# Designing a minibinder for an Actinomyces tetratricopeptide repeat protein

The target is a tetratricopeptide repeat protein from Actinomyces, or possibly one domain of it.

Target sequence: MLTDYLRVLGPDHPSTLKTRDNLVEGLHVADRFDEAASVYRSILEARLSSSDPDDPDVLDARDDLAWALGRAECFDEALAEYLKLIADYERVMGVDDPDTLTARNNYICTLKNSGKIVEAVALYRELLSDVERALGADDEFAQEIAQRLGEWEL

Starting binder: PTERFREKTIEIIEKLQKKAAKYAAKYEEAVESGASDKIINSYAKQHRWTMYRIIDLEAELKAS

Structure prediction before any mutation:
């Protein structure tokens, strides 16, 4: 079933990417996060075989993998990968790039889910300030962060 | 969770569902118009992350 999808996953063809996204969404609904991580690891390996490690599509695949690892409760691995990923995004894209800010968001959400709620809240307030400065206070991402902070403080 | 938590969660899910539909539409428009791969992939990424958020909230609501 899902092994067959992993076996046939090829390079980043647009039709292949949509099929992979539908597969990962299904794994997420089924709480099969370790299999989702395996899918994203295969995607990352394929992109690394054809692209520079600093390519934004490679960084995006690393983000997806780290997220899946965090949902699989492999927190130490996920958090370590996010710290490396954030450093690379900052170097390649800049500290104010929306992709860099998104990676910081994903790290902080993983940190919260690992049980480090006080630290995650503090970092999320910093991120909110940075997003408001870089993208504007009316930006949809800034509003989502503020909303999520309110949920965490309930 | 309190009843107010459940009501707030439902409202967030509804807003996110509209957002997911918006990103799906922007993805299709970008593909049809021949936009760059970066733009297309950005909308696909936003849709994917939005769907993950919805799925998590629905699971929390079901568990409550």
């Amino acid at each position: 079933m899902l092994t067959d999808y992993l076996r046939v996953l090829g390079p980043d063809h647009p039709s292949t990417l949509k099929t992979r996204d539908n597969l990962v969404e299904g794994l997420h609904v089924a709480d099969r996060f370790d299999e989702a991580a395996s899918v994203y690891r295969s995607i990352l390996e394929a992109r690394l075989s054809s692209s520079d490690p600093d390519d934004p599509d490679v960084l995006d695949a690393r983000d997806d993998l780290a997220w899946a690892l965090g949902r699989a409760e492999c927190f130490d691995e996920a958090l370590a990968e996010y710290l490396k990923l954030i450093a690379d995004y900052e170097r390649v894209m800049g500290v104010d790039d929306p992709d860099t800010l998104t990676a910081r968001n994903n790290y902080i959400c993983t940190l919260k889910n690992s049980g480090k709620i006080v630290e995650a809240v503090a970092l999320y307030r910093e991120l909110l300030s940075d997003v408001e400065r870089a993208l504007g206070a009316d930006d949809e991402f800034a509003q989502e962060i503020a909303q999520r902070l309110g949920e965490w403080e309930l | 969770p309190t009843e107010r938590f459940r009501e707030k969660t439902i409202e967030i899910i509804e807003k996110l569902q509209k957002k997911a539909a918006k990103y799906a539409a922007k993805y299709e428009e970008a593909v049809e118009s021949g936009a760059s791969d970066k733009i297309i992939n950005s909308y696909a990424k936003q849709h994917r992350w939005t769907m993950y958020r919805i799925i998590d909230l629905e699971a929390e609501l079901k568990a409550s």

Binding was never measured, and every structure and outcome here is a computed prediction.

## 1. What does N to K at position 41 do?

This substitution in the binder's second helix is expected to help. N41 only grazes the target's L17 and D57, whereas lysine lies against them and forms salt bridges with D12 and D57. Its length and positive charge plausibly suit this acidic patch, although contacts also change elsewhere, so the gain may not be local. The variant becomes the baseline.

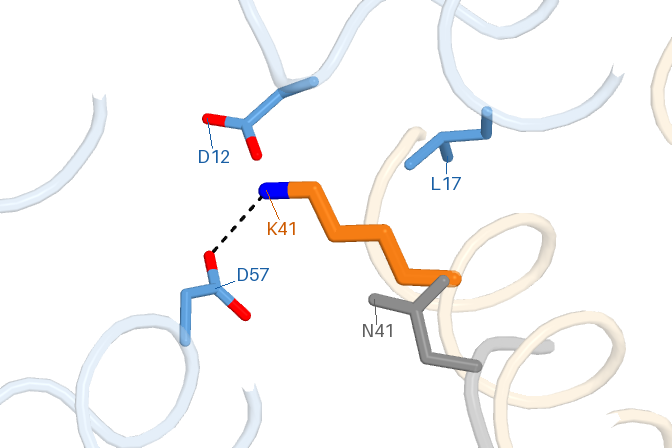
N to K at position 41 beside D12, L17 and D57, with the old side chain gray, the new one orange and target residues blue. Dashes in these pictures mark polar contacts in a single prediction; the text goes by what most predictions agree on, which may be fewer bonds.

## 2. How does E to D at position 60 fare?

It is predicted to be beneficial. The shorter acid, near the end of helix 2, keeps the salt bridge to the target's R148 and adds one to K112. It also gives up contact with W152 and sits near the like-charged E151. Better placement of its charge among the basic residues may outweigh those costs. D60 stays in the baseline.

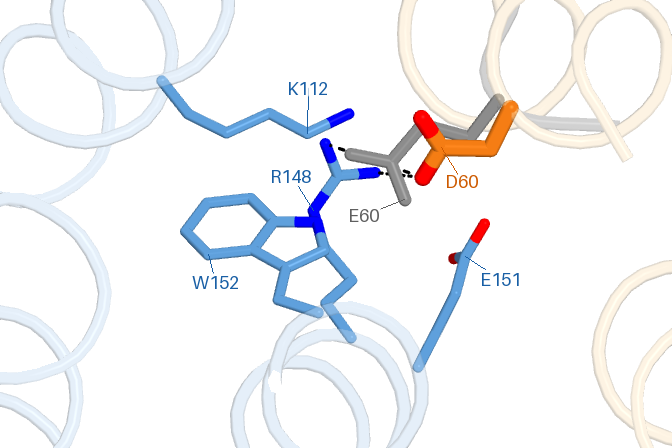
E to D at position 60, with the target's K112, R148, E151 and W152.

## 3. What comes of I to M at position 55?

The substitution is expected to hurt badly. In helix 2, I55 rests against the target's H28 and W67. Methionine keeps H28 but trades W67 for E25, and the binder's Y27 loses its hold on K18. A compact, branched side chain probably fits these aromatic rings better than a long, flexible one. Isoleucine is retained.

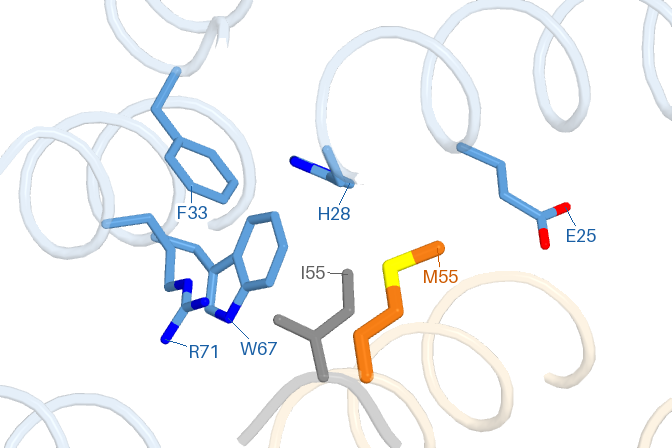
I to M at position 55, with the target's E25, H28, F33, W67 and R71.

## 4. What happens with Y to L at position 52?

This is predicted to be strongly deleterious. Y52, in helix 2, lies against the target's H28, D64 and W67 and hydrogen bonds to Y40 and D64. With leucine, the binder cannot be placed reliably, so its new contacts are unknown. Leucine has neither a flat ring nor a polar group, and the site may need one or both. The baseline is unchanged.

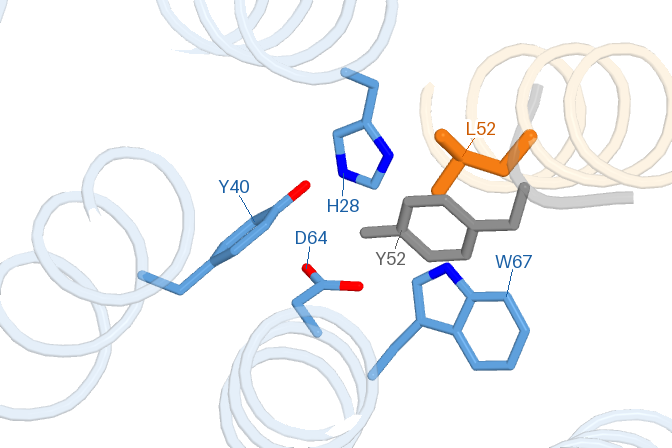
Y to L at position 52, with the target's H28, Y40, D64 and W67.

## 5. What is the effect of T to Q at position 9?

It is expected to hurt. In helix 1, T9 hydrogen bonds to the target's Q147, while glutamine merely brushes E151. The binder's L57 and D60 also lose contact with the target's R148. Glutamine is polar too, but it may be too long to make the same bond. Threonine stays.

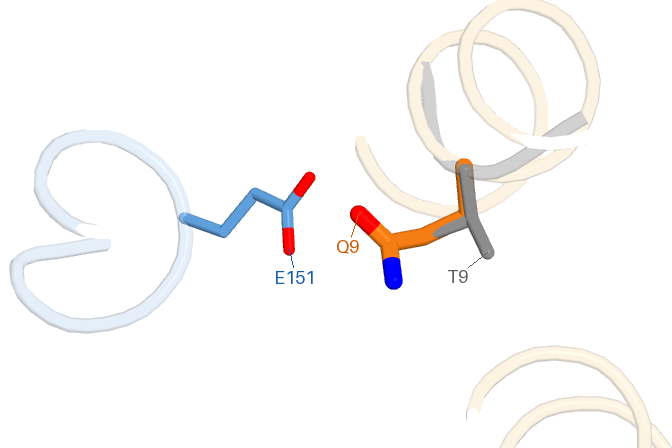
T to Q at position 9 near the target's E151, with the old binder laid onto the new pose.

## 6. How do F to I at position 5, K to E at position 15 and K to S at position 45 fare together?

The combination is predicted to be strongly deleterious and is dropped. No reliable binding arrangement emerges. In the baseline, F5 and K15 of helix 1 make only glancing contact, while K45 of helix 2 forms salt bridges with the target's D60 and D99. Losing those is a plausible cause, as is placing an acid near the target's E140, but the variant cannot separate the substitutions.

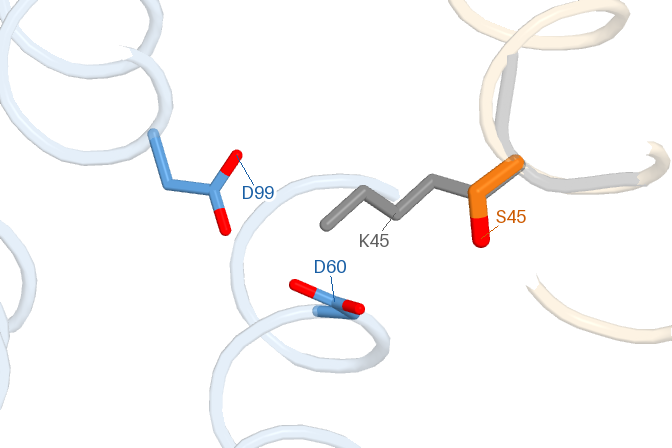
K to S at position 45 near the target's D60 and D99, with the variant laid onto the earlier design's pose.

## 7. What does L to K at position 16 do?

The prediction is that it is deleterious. L16, in helix 1, hardly reaches the target's E140 and E144, and lysine forms salt bridges with them. However, the binder's I12, W49 and L57 lose their packing against Q147, T102 and R148, respectively. The new charge pairs may come at the expense of the wider fit. Leucine remains.

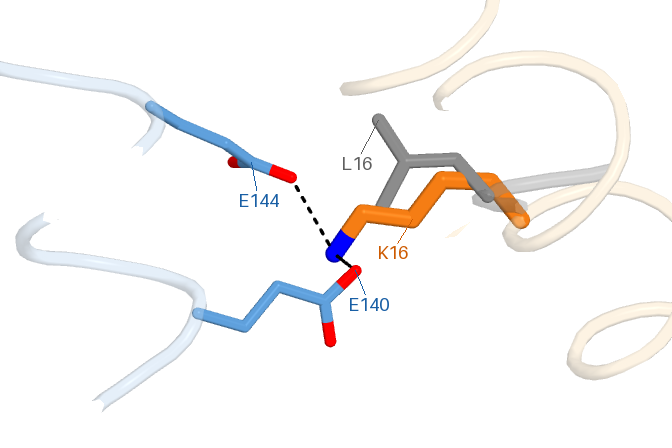
L to K at position 16, with the target's E140 and E144.

## 8. What comes of Y to H at position 52?

This substitution is expected to help greatly. Histidine keeps the hydrogen bond to the target's Y40 and packs against Y40, D64 and W67, though it gives up H28 and the hydrogen bond to D64. The binder's D56 now packs against W67 and hydrogen bonds to it. Given the leucine result, the site seems to favor a polar ring, and a smaller one may let helix 2 settle against W67. This variant is the new baseline.

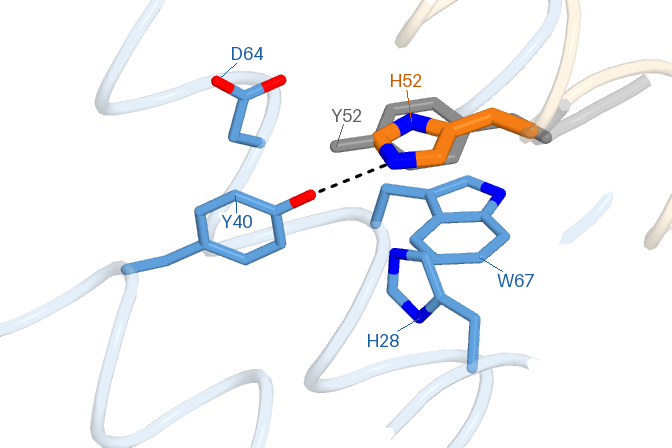
Y to H at position 52, with the target's H28, Y40, D64 and W67.

## 9. How does E to D at position 28 fare?

It is predicted to be neutral. E28, in helix 1, only skims the target's K18, and aspartate makes no consistent contact. There seems to be little here to lose by shortening the acid. The baseline keeps glutamate.

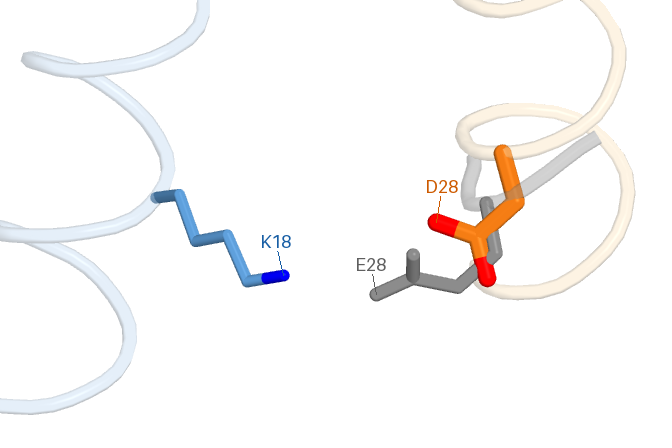
E to D at position 28, with the target's K18.

## 10. What happens with D to I at position 56?

A large deleterious effect is predicted. Isoleucine still touches the target's W67, but it cannot replace aspartate's hydrogen bond to that residue or its salt bridge to R71. Further along helix 2, W49 loses contact with the target's D60, D64 and D99. Hydrophobic contact alone appears insufficient here, and D56 is kept.

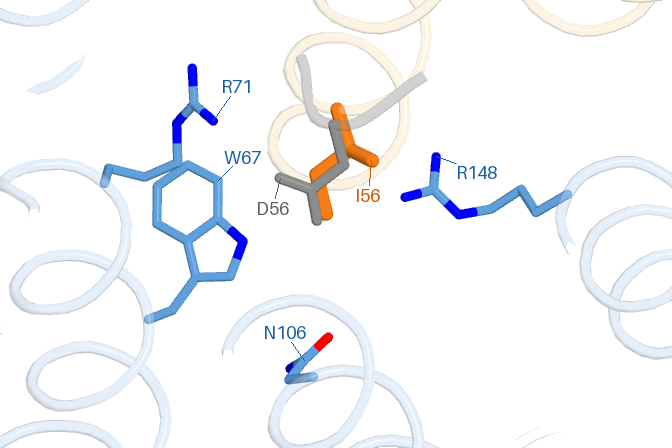
D to I at position 56, with the target's W67, R71, N106 and R148.

## 11. What is the effect of K to R at position 15?

The predicted effect is neutral. K15 sits at the fringe of the target's E140 and Q143, and arginine reaches E140 to form a salt bridge. Such a peripheral pair may gain little over contact with water. The baseline does not change.

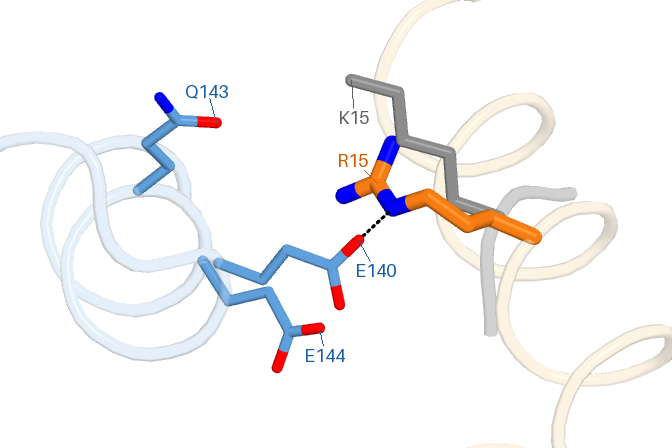
K to R at position 15, with the target's E140, Q143 and E144.

## 12. What does K to N at position 41 do?

Restoring the starting residue is predicted to be neutral. Asparagine packs against the target's L17 but loses the salt bridges to D12 and D57. The contacts do not explain why lysine's earlier advantage disappears, although the baseline has since acquired D60 and H52, which may make it less dependent on this patch. K41 stays.

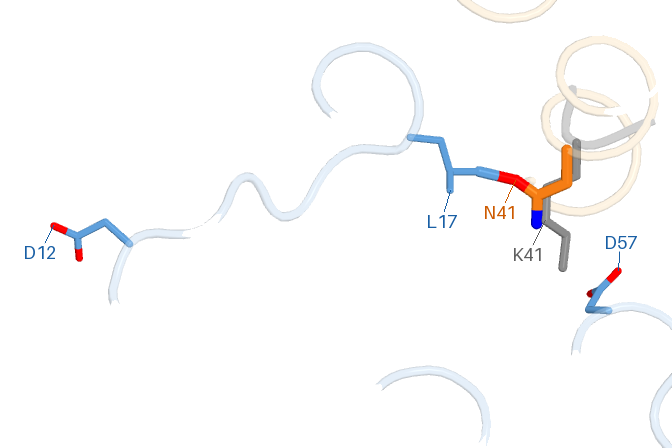
K to N at position 41, with the target's D12, L17 and D57.

## 13. What comes of K to A at position 41?

This variant is expected to neither help nor hurt. Alanine forms no salt bridges and scarcely reaches the target's L17. Together with the asparagine result, this suggests that the current baseline needs neither charge nor length here. Lysine is carried forward.

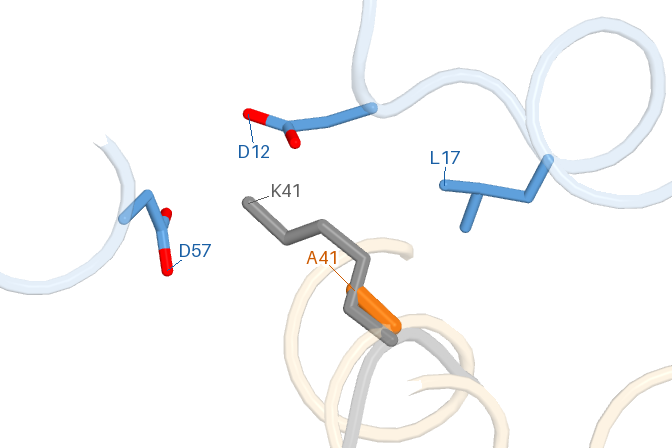
K to A at position 41, with the target's D12, L17 and D57.

## 14. How do T to V at position 9, L to S at position 16 and K to R at position 41 fare together?

They are expected to hurt severely, and the baseline stands. Neither V9 nor S16 keeps a stable contact, and the hydrogen bond from position 9 to the target's Q147 disappears. R41 leaves the target's D12 and L17, lying against P56 and pairing with D57, D60 and D99. The binder shifts, and its F5 comes away from Q147 and G150. Loosening of helix 1 may explain the result, but no single substitution can be blamed.

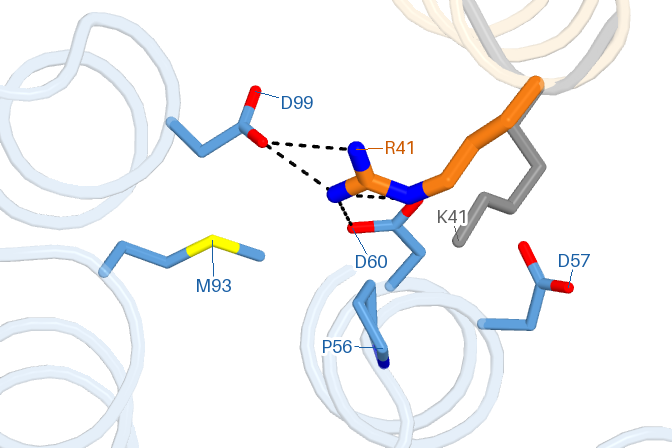
K to R at position 41 near the target's P56, D57, D60, M93 and D99, with the old binder laid onto the new pose.

## 15. What happens with F to M at position 5, K to R at position 15 and H to K at position 47?

Together they are predicted to be beneficial, and all are carried forward. M5 keeps the backbone hydrogen bond to the target's Q147 and the packing against G150 and L154, while its side chain trades Q147 for E151. The binder's T9 gains a hydrogen bond to E151. In helix 2, H47 has no lasting contact, whereas K47 forms a salt bridge with the target's E25. R15 remains peripheral and was neutral alone, which points toward M5 or K47 without isolating either.

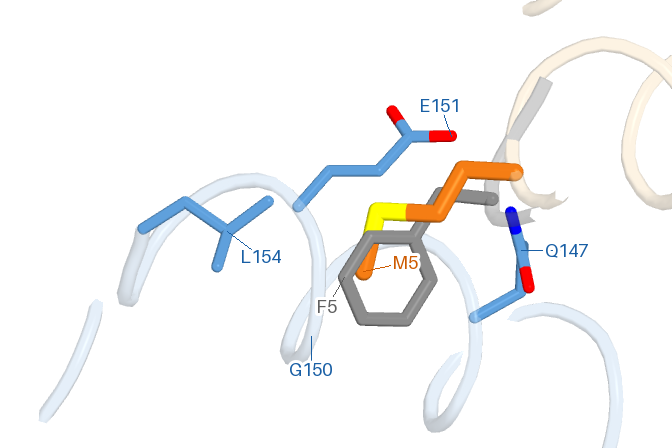
F to M at position 5, with the target's Q147, G150, E151 and L154.

## 16. What comes of R to L at position 15, Y to F at position 27 and E to D at position 28?

These helix 1 substitutions are predicted to be neutral as a set. L15 packs against the target's E140. Lacking tyrosine's hydroxyl, F27 loses the hydrogen bond to the backbone of P14 and leans on L17 and K18 instead. D28 preserves the salt bridge that E28 makes with the target's K18 in this baseline. Gains and losses may cancel, or each may be small. The set is not adopted.

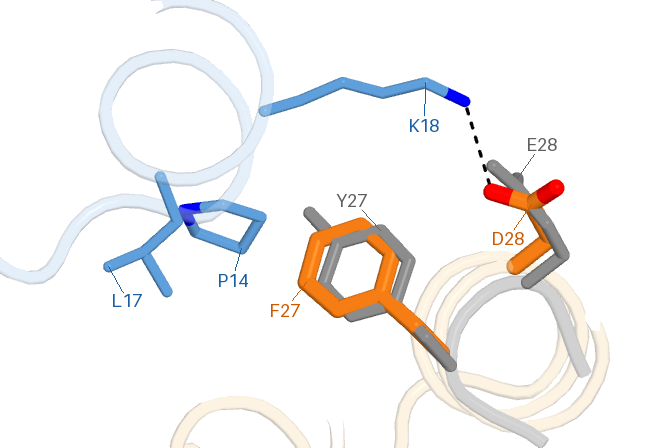
Y to F at position 27 and E to D at position 28, with the target's P14, L17 and K18.

## What the predictions favor

The best design is variant 15, which differs from the start by M5, R15, K41, K47, H52 and D60. It is predicted to be a large improvement, with a confidently modelled interface.

Final binder: PTERMREKTIEIIERLQKKAAKYAAKYEEAVESGASDKIIKSYAKQKRWTMHRIIDLEADLKAS

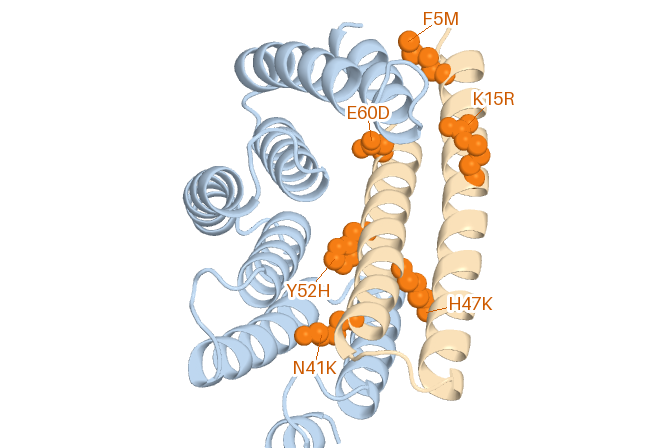
The final complex, with the target pale blue, the binder pale orange and side chains that differ from the start as orange spheres.

The predictions place the core of the interface on helix 2, around the target's W67. They favor a small polar ring at binder position 52 that hydrogen bonds to Y40, a branched hydrophobic residue at 55, and an acid at 56 that engages W67 and R71. Aspartate is preferred to glutamate at 60, facing R148.

The binder's K45, R48 and W49 cover an acidic stretch that includes the target's D60, D64 and D99, and K47 pairs with E25, though none is tested alone. On helix 1, the predictions favor threonine at 9, bonded to the target's Q147, and accommodate methionine at 5. Binder positions 15, 28 and 41 appear more tolerant.

The substitutions to avoid are leucine at 52, methionine at 55, isoleucine at 56, glutamine at 9 and lysine at 16. Although the target's surface is rich in acids, the predictions do not reward every added salt bridge, especially when packing is lost elsewhere.